Shaping a nanobody to a helix and strand of an Lrp/AsnC regulator

A lone tyrosine sits on a helix of this target, an Lrp/AsnC family transcriptional regulator from Actinomycetes. The helix also carries two aspartates, and it leads through a basic loop into a strand. Together they form the site for a nanobody.

The target sequence: MIRRFTAELDLTALGRPVQALVAVHVYPPSRAVLQPFRDWVHTVPEVMGIFITTGSDDFLLHVAVSSTDELYSFVADRLTRHKEVMEVRTHIIYEHLTRRAIEATRPVTPPRNSGPS

The starting nanobody: QVQLVESGGGLVQPGGSLRLSCAASGFTVSNNLMAWFRQAPGKEREGVSWLFGLSGGPTYVDSVKDRFTISRHNANNTVYLQMNMLKPEDTAIYYCAANGPGFFTYNFRRYEYWGQGTQVTVSS

Modelled complex:
Amino acid sequence: MIRRFTAELDLTALGRPVQALVAVHVYPPSRAVLQPFRDWVHTVPEVMGIFITTGSDDFLLHVAVSSTDELYSFVADRLTRHKEVMEVRTHIIYEHLTRRAIEATRPVTPPRNSGPS
Amino acid sequence: QVQLVESGGGLVQPGGSLRLSCAASGFTVSNNLMAWFRQAPGKEREGVSWLFGLSGGPTYVDSVKDRFTISRHNANNTVYLQMNMLKPEDTAIYYCAANGPGFFTYNFRRYEYWGQGTQVTVSS
């Protein structure tokens, strides 16, 4: 069940030691408003990842920047320029722990090598 | 304990100027979202101006753009609203409001800290 191999980058070595989760509430929450905002955020180099979530926020952005000043400027000057952005919550990440090995919740069935090819 | 105290309100003629002050204690104005709201008689509380973080630029509601200026003075832990070219429509109770760092919102119902308000009356 391996989809791809990737490298884990050292964001500090790339000049992005400040990381945050930025929760964004967009109004109105229609596809006509959400999709252009999503497409714009996907072009933003400070955004490492985008989560589209249920609940009170529409987007949760993983942001990496050089300083807390740059983080708040991104929020105040880039995000809030979008009229559809009603609310932004910024959570600075002090520590991010990930699991090196992921266990299946049930036995893993090997991929079937019998499809048309 | 967080406390916000507004001052500087009063009676002024149309075209006049006032400077409102919001003195904060129990937190640092440079680290927080600071905002001014106002409420005219019989109306819902509305946003006037927002100042976010150290580097974020100020935001204004369109009706006060180019007439009002929000600023902060970190040494005395105070936020100001300079109001120029005042109109009768600006008559309201003005409130200082704040949220903790990293929480920007236009929704007045989402603010955690409020002052008691200061009355501004623009009348001939």

Numbering runs sequentially along each chain, with no antibody scheme, which makes that tyrosine the target's Tyr72. Every structure and outcome here is computed, and none is measured in a lab.

At the start, the nanobody's CDR3 loop lies along the target's strand, making backbone-to-backbone hydrogen bonds with Met86, Val88 and Thr90, while CDR2 faces the helix. Each candidate is an edited copy of the current lead, initially the starting nanobody.

What happens with G56T, F103H and F104D together? In CDR2, Gly56 grazes the target's Ala76 and Asp77. In CDR3, Phe103 rests on the target's Glu87 and Arg89, while Phe104 lies against Thr80 and Val88 and pairs with the Val88 backbone. The edits are predicted to weaken binding greatly, leaving no reliable bound structure. Putting a charged aspartate beside a valine may be costly, though the effects of the three edits cannot be separated.

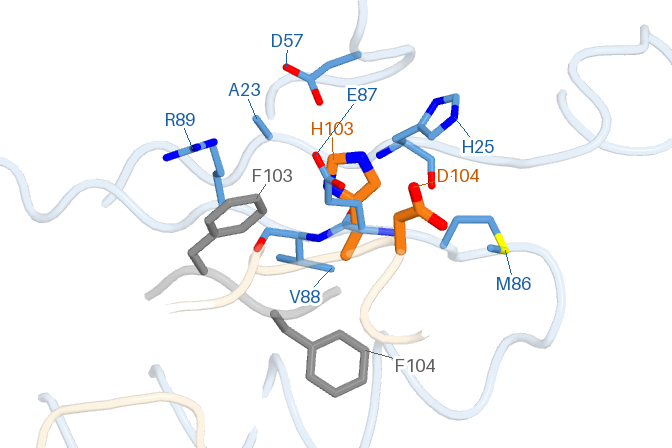
F103H and F104D are laid onto the earlier pose near the target's Glu87, Val88 and Arg89, with old side chains gray, new ones orange and target residues blue. The close-ups each come from a single predicted structure, whose polar contacts are dashed; the text counts only contacts that most of the models share.

How do F104P and R110K fare? Besides Phe104, this candidate changes CDR3's Arg110, which forms a salt bridge with the target's Glu87 but sits near its like-charged Arg89. The modelled interaction gets much weaker, and the nanobody's placement becomes uncertain. Lysine keeps the positive charge, so proline is the likelier cause: it lacks both the aromatic ring and the backbone NH used in strand pairing.

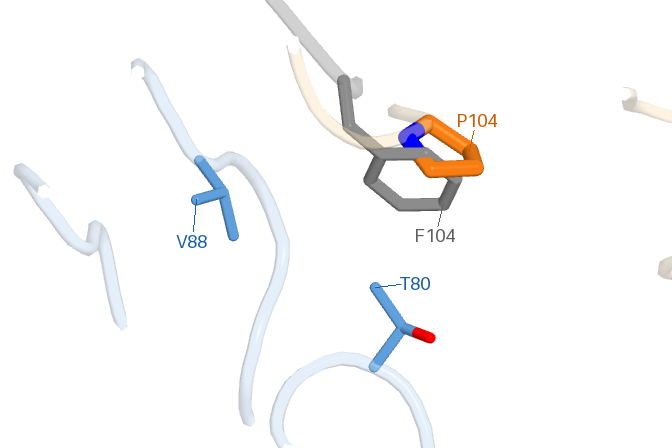
F104P is overlaid on the earlier pose beside the target's Thr80 and Val88.

What does G102I do alone? Gly102 in CDR3 has no side chain and simply pairs with the backbone of the target's Thr90. This candidate is a poorer predicted binder. Isoleucine keeps that bond and nestles against the target's Tyr72 and Thr90, and the nanobody's Ser55 gains a hydrogen bond to the target's Ser73. These added contacts do not explain the decline.

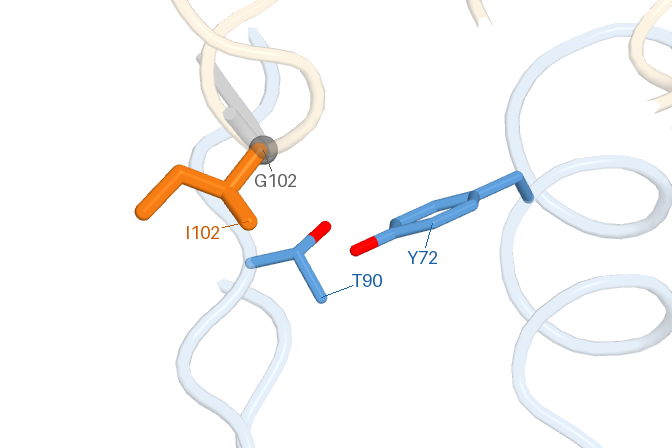
G102I is shown with the target's Tyr72 and Thr90.

What about G102H with L54Y and S55Y? Gly102 pairs with the strand as before, while in CDR2, Leu54 brushes the target's Asp69 and Ser55 brushes its Ser73 and Asp77. The combination is predicted to diminish binding. His102 keeps the backbone bond and both touches and hydrogen-bonds to the target's Tyr72. Tyr55 rests on the target's Asp69, but Tyr54 finds no lasting partner. Three new rings may be too much bulk along the helix.

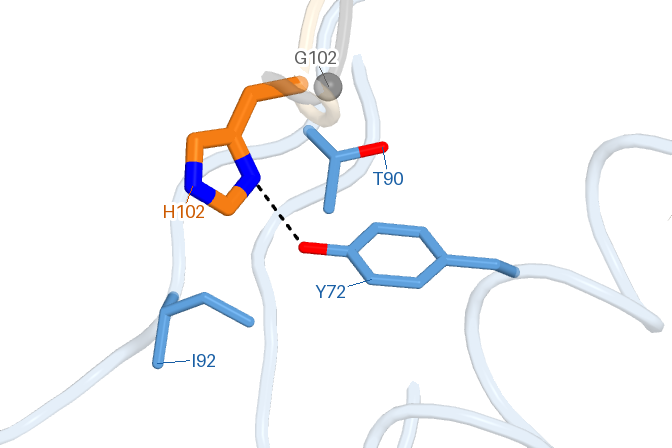
G102H appears with the target's Tyr72, Thr90 and Ile92.

Where do S55R, F104L and T105L lead? Ser55 skims the helix, Phe104 lies on the target's Thr80 and Val88, and CDR3's Thr105 touches and hydrogen-bonds to the target's Glu87. Predicted binding falls sharply, with no dependable arrangement of the two proteins. Leucine offers less flat surface than phenylalanine and has no hydroxyl to give a glutamate, so either CDR3 edit could contribute, as could the arginine.

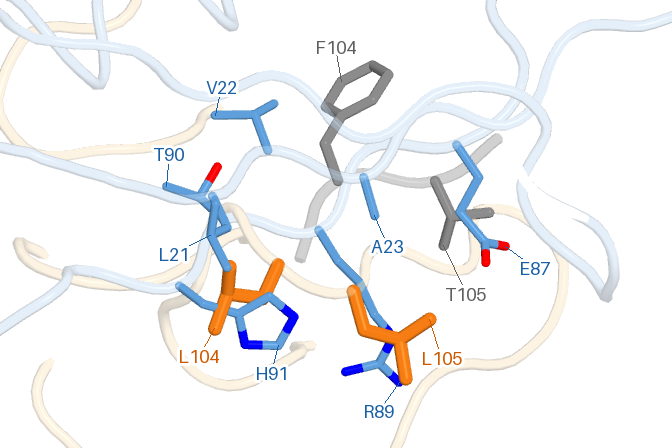
F104L and T105L are placed on the earlier pose near the target's Glu87, Arg89 and Thr90.

What is the effect of Y106P? Tyr106 in CDR3 leans on the target's Met86 and pairs with its backbone. This one edit is predicted to weaken binding severely, and the complex can no longer be modelled with confidence. Proline restricts the backbone and cannot donate a hydrogen bond, so it probably disrupts this end of the strand pairing.

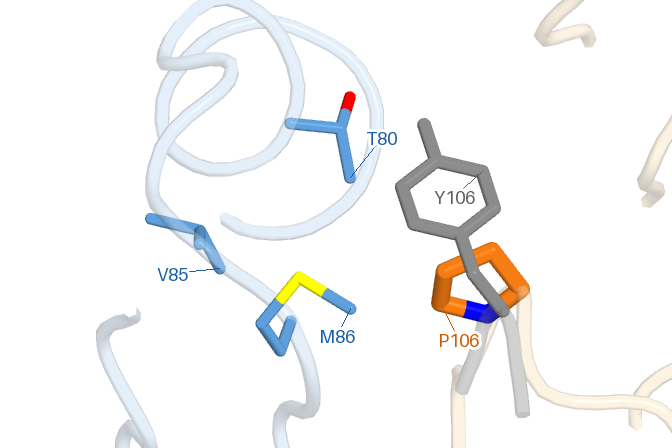
Y106P is shown near the target's Thr80, Val85 and Met86.

How does G102N compare? Again the edit replaces a glycine whose only contact is the backbone bond to the target's Thr90. It is predicted to strengthen binding, and this candidate becomes the current lead. Asn102 retains that bond, fits against the target's Tyr72 and Thr90, and hydrogen-bonds to Tyr72. The backbone of the nanobody's Gly57 also gains a bond to the target's Arg81. A compact polar amide seems to suit the tyrosine better than greasy, branched isoleucine. Histidine also bonds to Tyr72, but its size or its accompanying edits may offset the benefit.

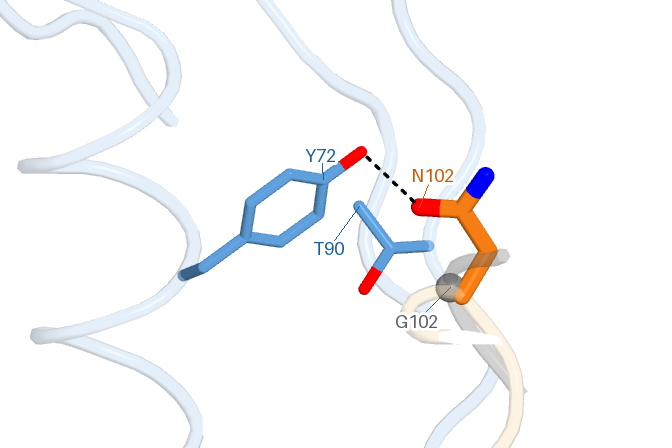
G102N sits beside the target's Tyr72 and Thr90.

What follows from F52I, G56Y and T105Y? Phe52 in CDR2 covers the target's Val75 and Ala76, the Gly56 backbone now bonds to the target's Asp77, and Thr105 bonds to its Glu87. The result is a far poorer predicted binder with no trustworthy placement. Two large rings replacing small residues could crowd the interface, and losing the Phe52 ring may add to the cost.

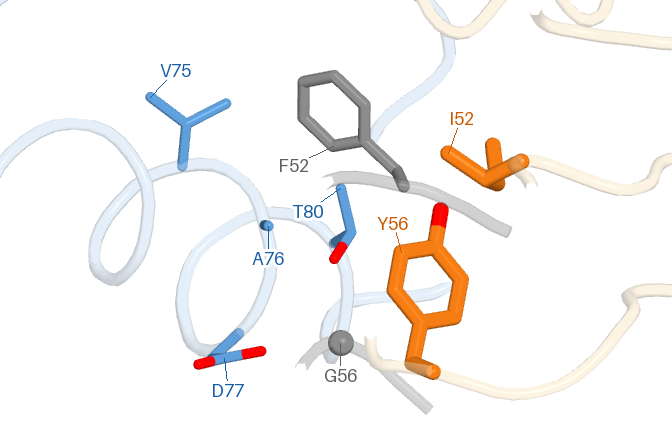
G56Y and F52I appear with the target's Val75, Ala76, Asp77 and Thr80.

What do F103L and T105S do as a pair? Phe103 lies across the target's Glu87 and Arg89, and Thr105 hydrogen-bonds to that same glutamate. Predicted binding is essentially unchanged, so the current lead stays. Leucine covers the same two residues and serine keeps the hydrogen bond, which suggests they are adequate stand-ins together. The nanobody's Gly56 and Gly57 lose their backbone bonds to the target's Asp77 and Arg81.

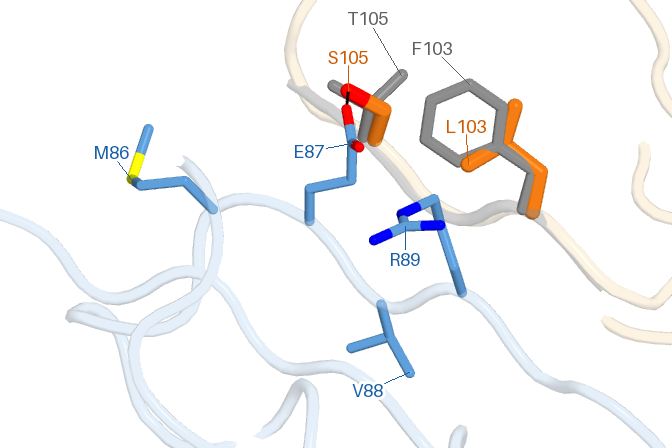
F103L and T105S are shown along the target's Met86, Glu87, Val88 and Arg89.

And F103L by itself? The ring over the target's Glu87 and Arg89 is again replaced, but the nanobody keeps Thr105. The modelled interaction gets far weaker, and no convincing complex emerges. Leucine's effect apparently depends on its surroundings, including position 105, although the contacts do not show why.

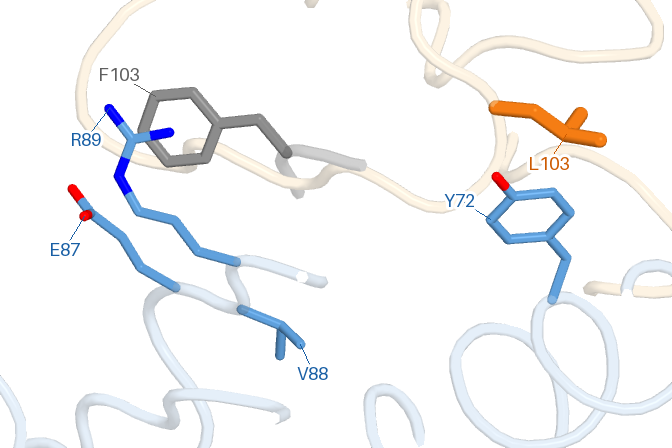
F103L is overlaid on the earlier pose near the target's Tyr72, Glu87 and Arg89.

How does a candidate with G53S, N102L and Y106G behave? Gly53 in CDR2 has no consistent contact, Asn102 engages the target's Tyr72 and Thr90, and Tyr106 pairs with its Met86. These edits are predicted to diminish binding greatly, leaving the bound position unresolved. Leucine cannot reproduce the amide's hydrogen bond, and glycine removes packing while loosening the backbone. Either is a plausible cause.

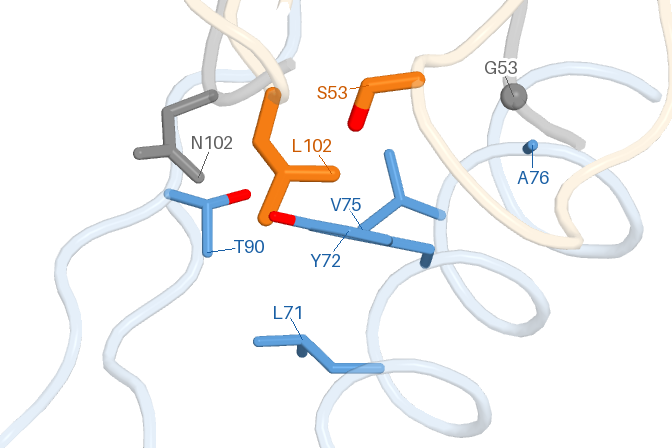
N102L and G53S appear near the target's Tyr72, Val75, Ala76 and Thr90.

What comes of G53L, S55N and Y106F? Gly53 has no regular partner, Ser55 hydrogen-bonds to the target's Asp77 in the current lead, and Tyr106 rests on the target's Met86. This is a much poorer predicted binder. Phe106 preserves the tyrosine's contacts, but Asn55 only skims the helix. Leu53 presses on the target's Tyr72, while Asn102 loses its packing there and Phe52 leaves the target's Val75. The leucine may be displacing its neighbours.

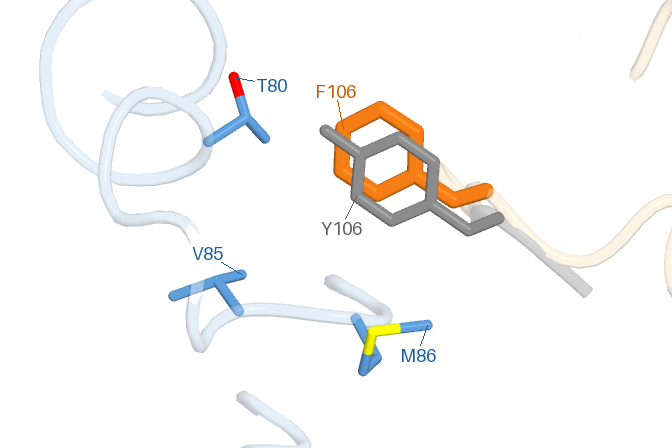
Y106F is shown with the target's Thr80, Val85 and Met86.

What about L54S, T105S and Y106R? Leu54 grazes the target's Asp69, Thr105 bonds to its Glu87, and Tyr106 pairs with its Met86. The set is predicted to boost binding, and all three edits join Asn102 in the current lead. Both serines keep their predecessors' contacts. Arg106 holds on to Met86 and adds hydrogen bonds to the target's backbone at Thr80 and Val85. CDR2 also shifts, with Gly56 and Gly57 now bonding to the target's Ser73 and Asp77. Arginine's long reach toward backbone carbonyls is an appealing explanation, but that edit is not tested alone.

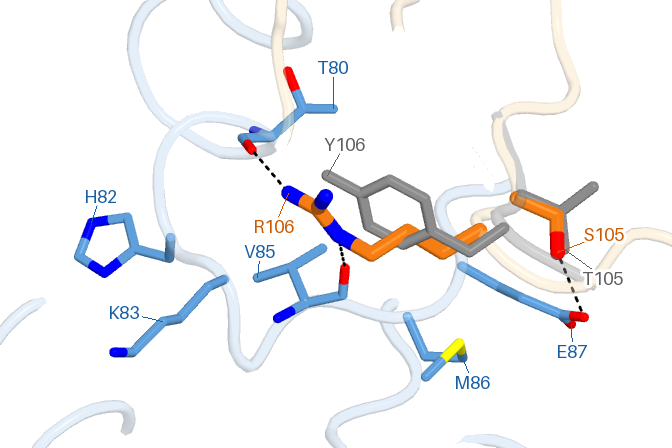
Y106R and T105S appear with the target's Thr80, Val85, Met86 and Glu87.

How do G53S and F103L fare in this setting? Gly53 still lacks a stable contact, and Phe103 still covers the target's Glu87 and Arg89. The modelled interaction gets stronger, and both edits enter the current lead. Leu103 keeps the ring's partners, and Ser53 lightly touches the target's Tyr72. Neighbouring Ser54 settles against the target's Asp69 and Tyr72 and bonds to its Ser73 backbone, though Phe52 and Ser55 each give up some packing. The gain may come from this reseating of CDR2. As in the earlier candidate that tolerates Leu103, Ser105 is present.

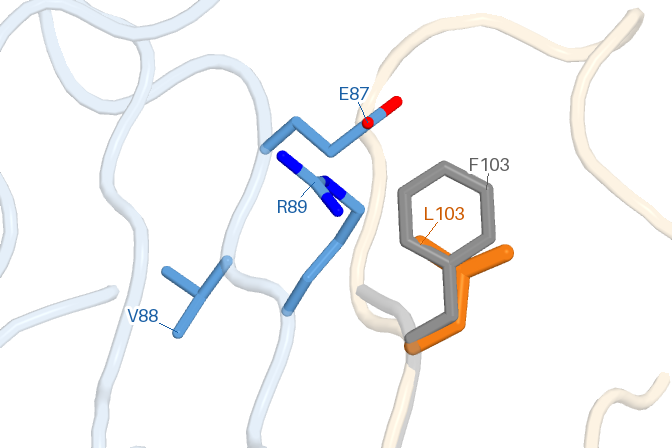
F103L is shown against the target's Glu87, Val88 and Arg89.

What changes with S54R, T59W and R106K? Ser54 fits among the target's Asp69, Tyr72 and Ser73, and CDR2's Thr59 bonds to the target's Thr80. Arg106 now reaches the target's backbone at Thr80, His82 and Val85. The edits are predicted to weaken binding. Arg54 makes a salt bridge with Asp69 but gives up the serine's other partners, and nearby CDR2 hydrogen bonds are lost. Trp59 bonds to the Thr80 backbone and leans on the target's Arg81, while Lys106 bonds to the target's backbone at Lys83 and Val85. The new contacts may not repay the disturbed fit.

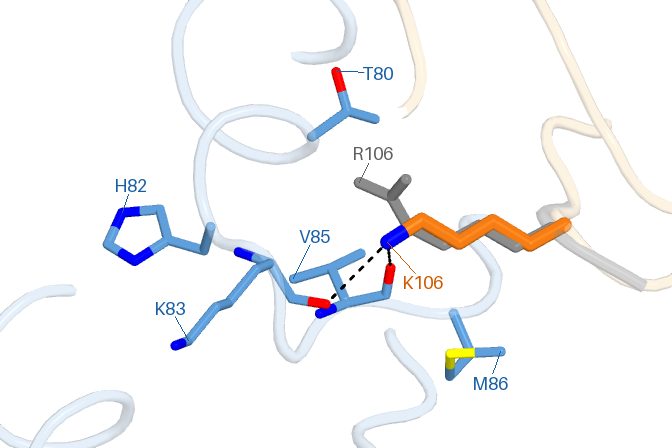
R106K appears with the target's Thr80, His82, Lys83, Val85 and Met86.

What do F52K, P101H and L103I bring? Phe52 now lies on the target's Ala76 and Thr80, CDR3's Pro101 on its Tyr72, and Leu103 on its Glu87 and Arg89. Predicted binding drops steeply. Ile103 keeps the same partners, but Lys52 moves to Tyr72, His101 has no lasting contact, and Ser54 loses much of its hold on the helix. The likely problem is the loss of nonpolar packing there.

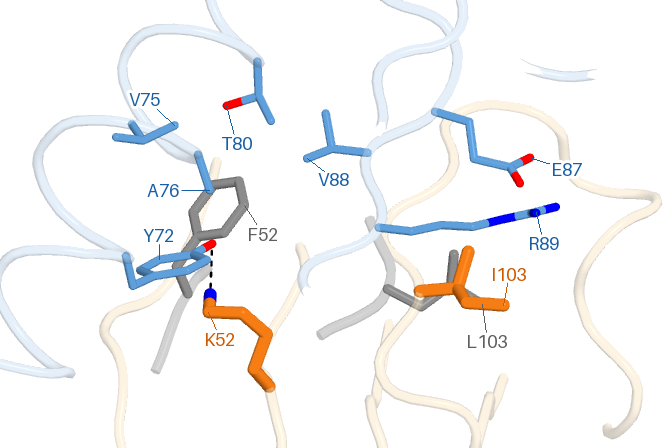
L103I and F52K are shown with the target's Tyr72, Ala76, Thr80, Glu87 and Arg89.

The best design overall carries G53S, L54S, G102N, F103L, T105S and Y106R. It is a far better predicted binder than the start, with a confidently modelled interface.

Its sequence: QVQLVESGGGLVQPGGSLRLSCAASGFTVSNNLMAWFRQAPGKEREGVSWLFSSSGGPTYVDSVKDRFTISRHNANNTVYLQMNMLKPEDTAIYYCAANGPNLFSRNFRRYEYWGQGTQVTVSS

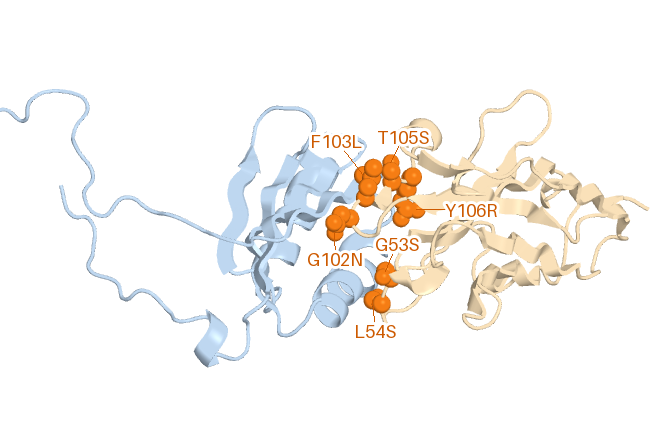
The whole final complex shows the target in pale blue and the nanobody in pale orange, with side chains that differ from the start as orange spheres.

The predictions favor a CDR3 whose backbone at positions 102, 104 and 106 pairs with the target's Thr90, Val88 and Met86. Along it, they favor a compact amide at 102 for the target's Tyr72, a retained phenylalanine at 104 over Thr80 and Val88, a small hydroxyl at 105 for Glu87, and arginine at 106 for the backbone around the target's loop. Position 103 takes phenylalanine, or leucine when Ser105 is present. The nanobody's Arg110 and framework Asp62 add salt bridges to the target's Glu87 and Lys83, respectively.

Against the helix, the predictions favor nonpolar packing from the nanobody's Phe52 and Pro101, with serines and glycines at 53 to 57 that let CDR2 lie close and hydrogen-bond to the target's Asp69, Ser73 and Asp77. They disfavor proline within the paired stretch and isoleucine at 102. Judging from combined edits only, they also disfavor replacing Phe104, losing the hydroxyl at 105, and loading CDR2 with bulky side chains.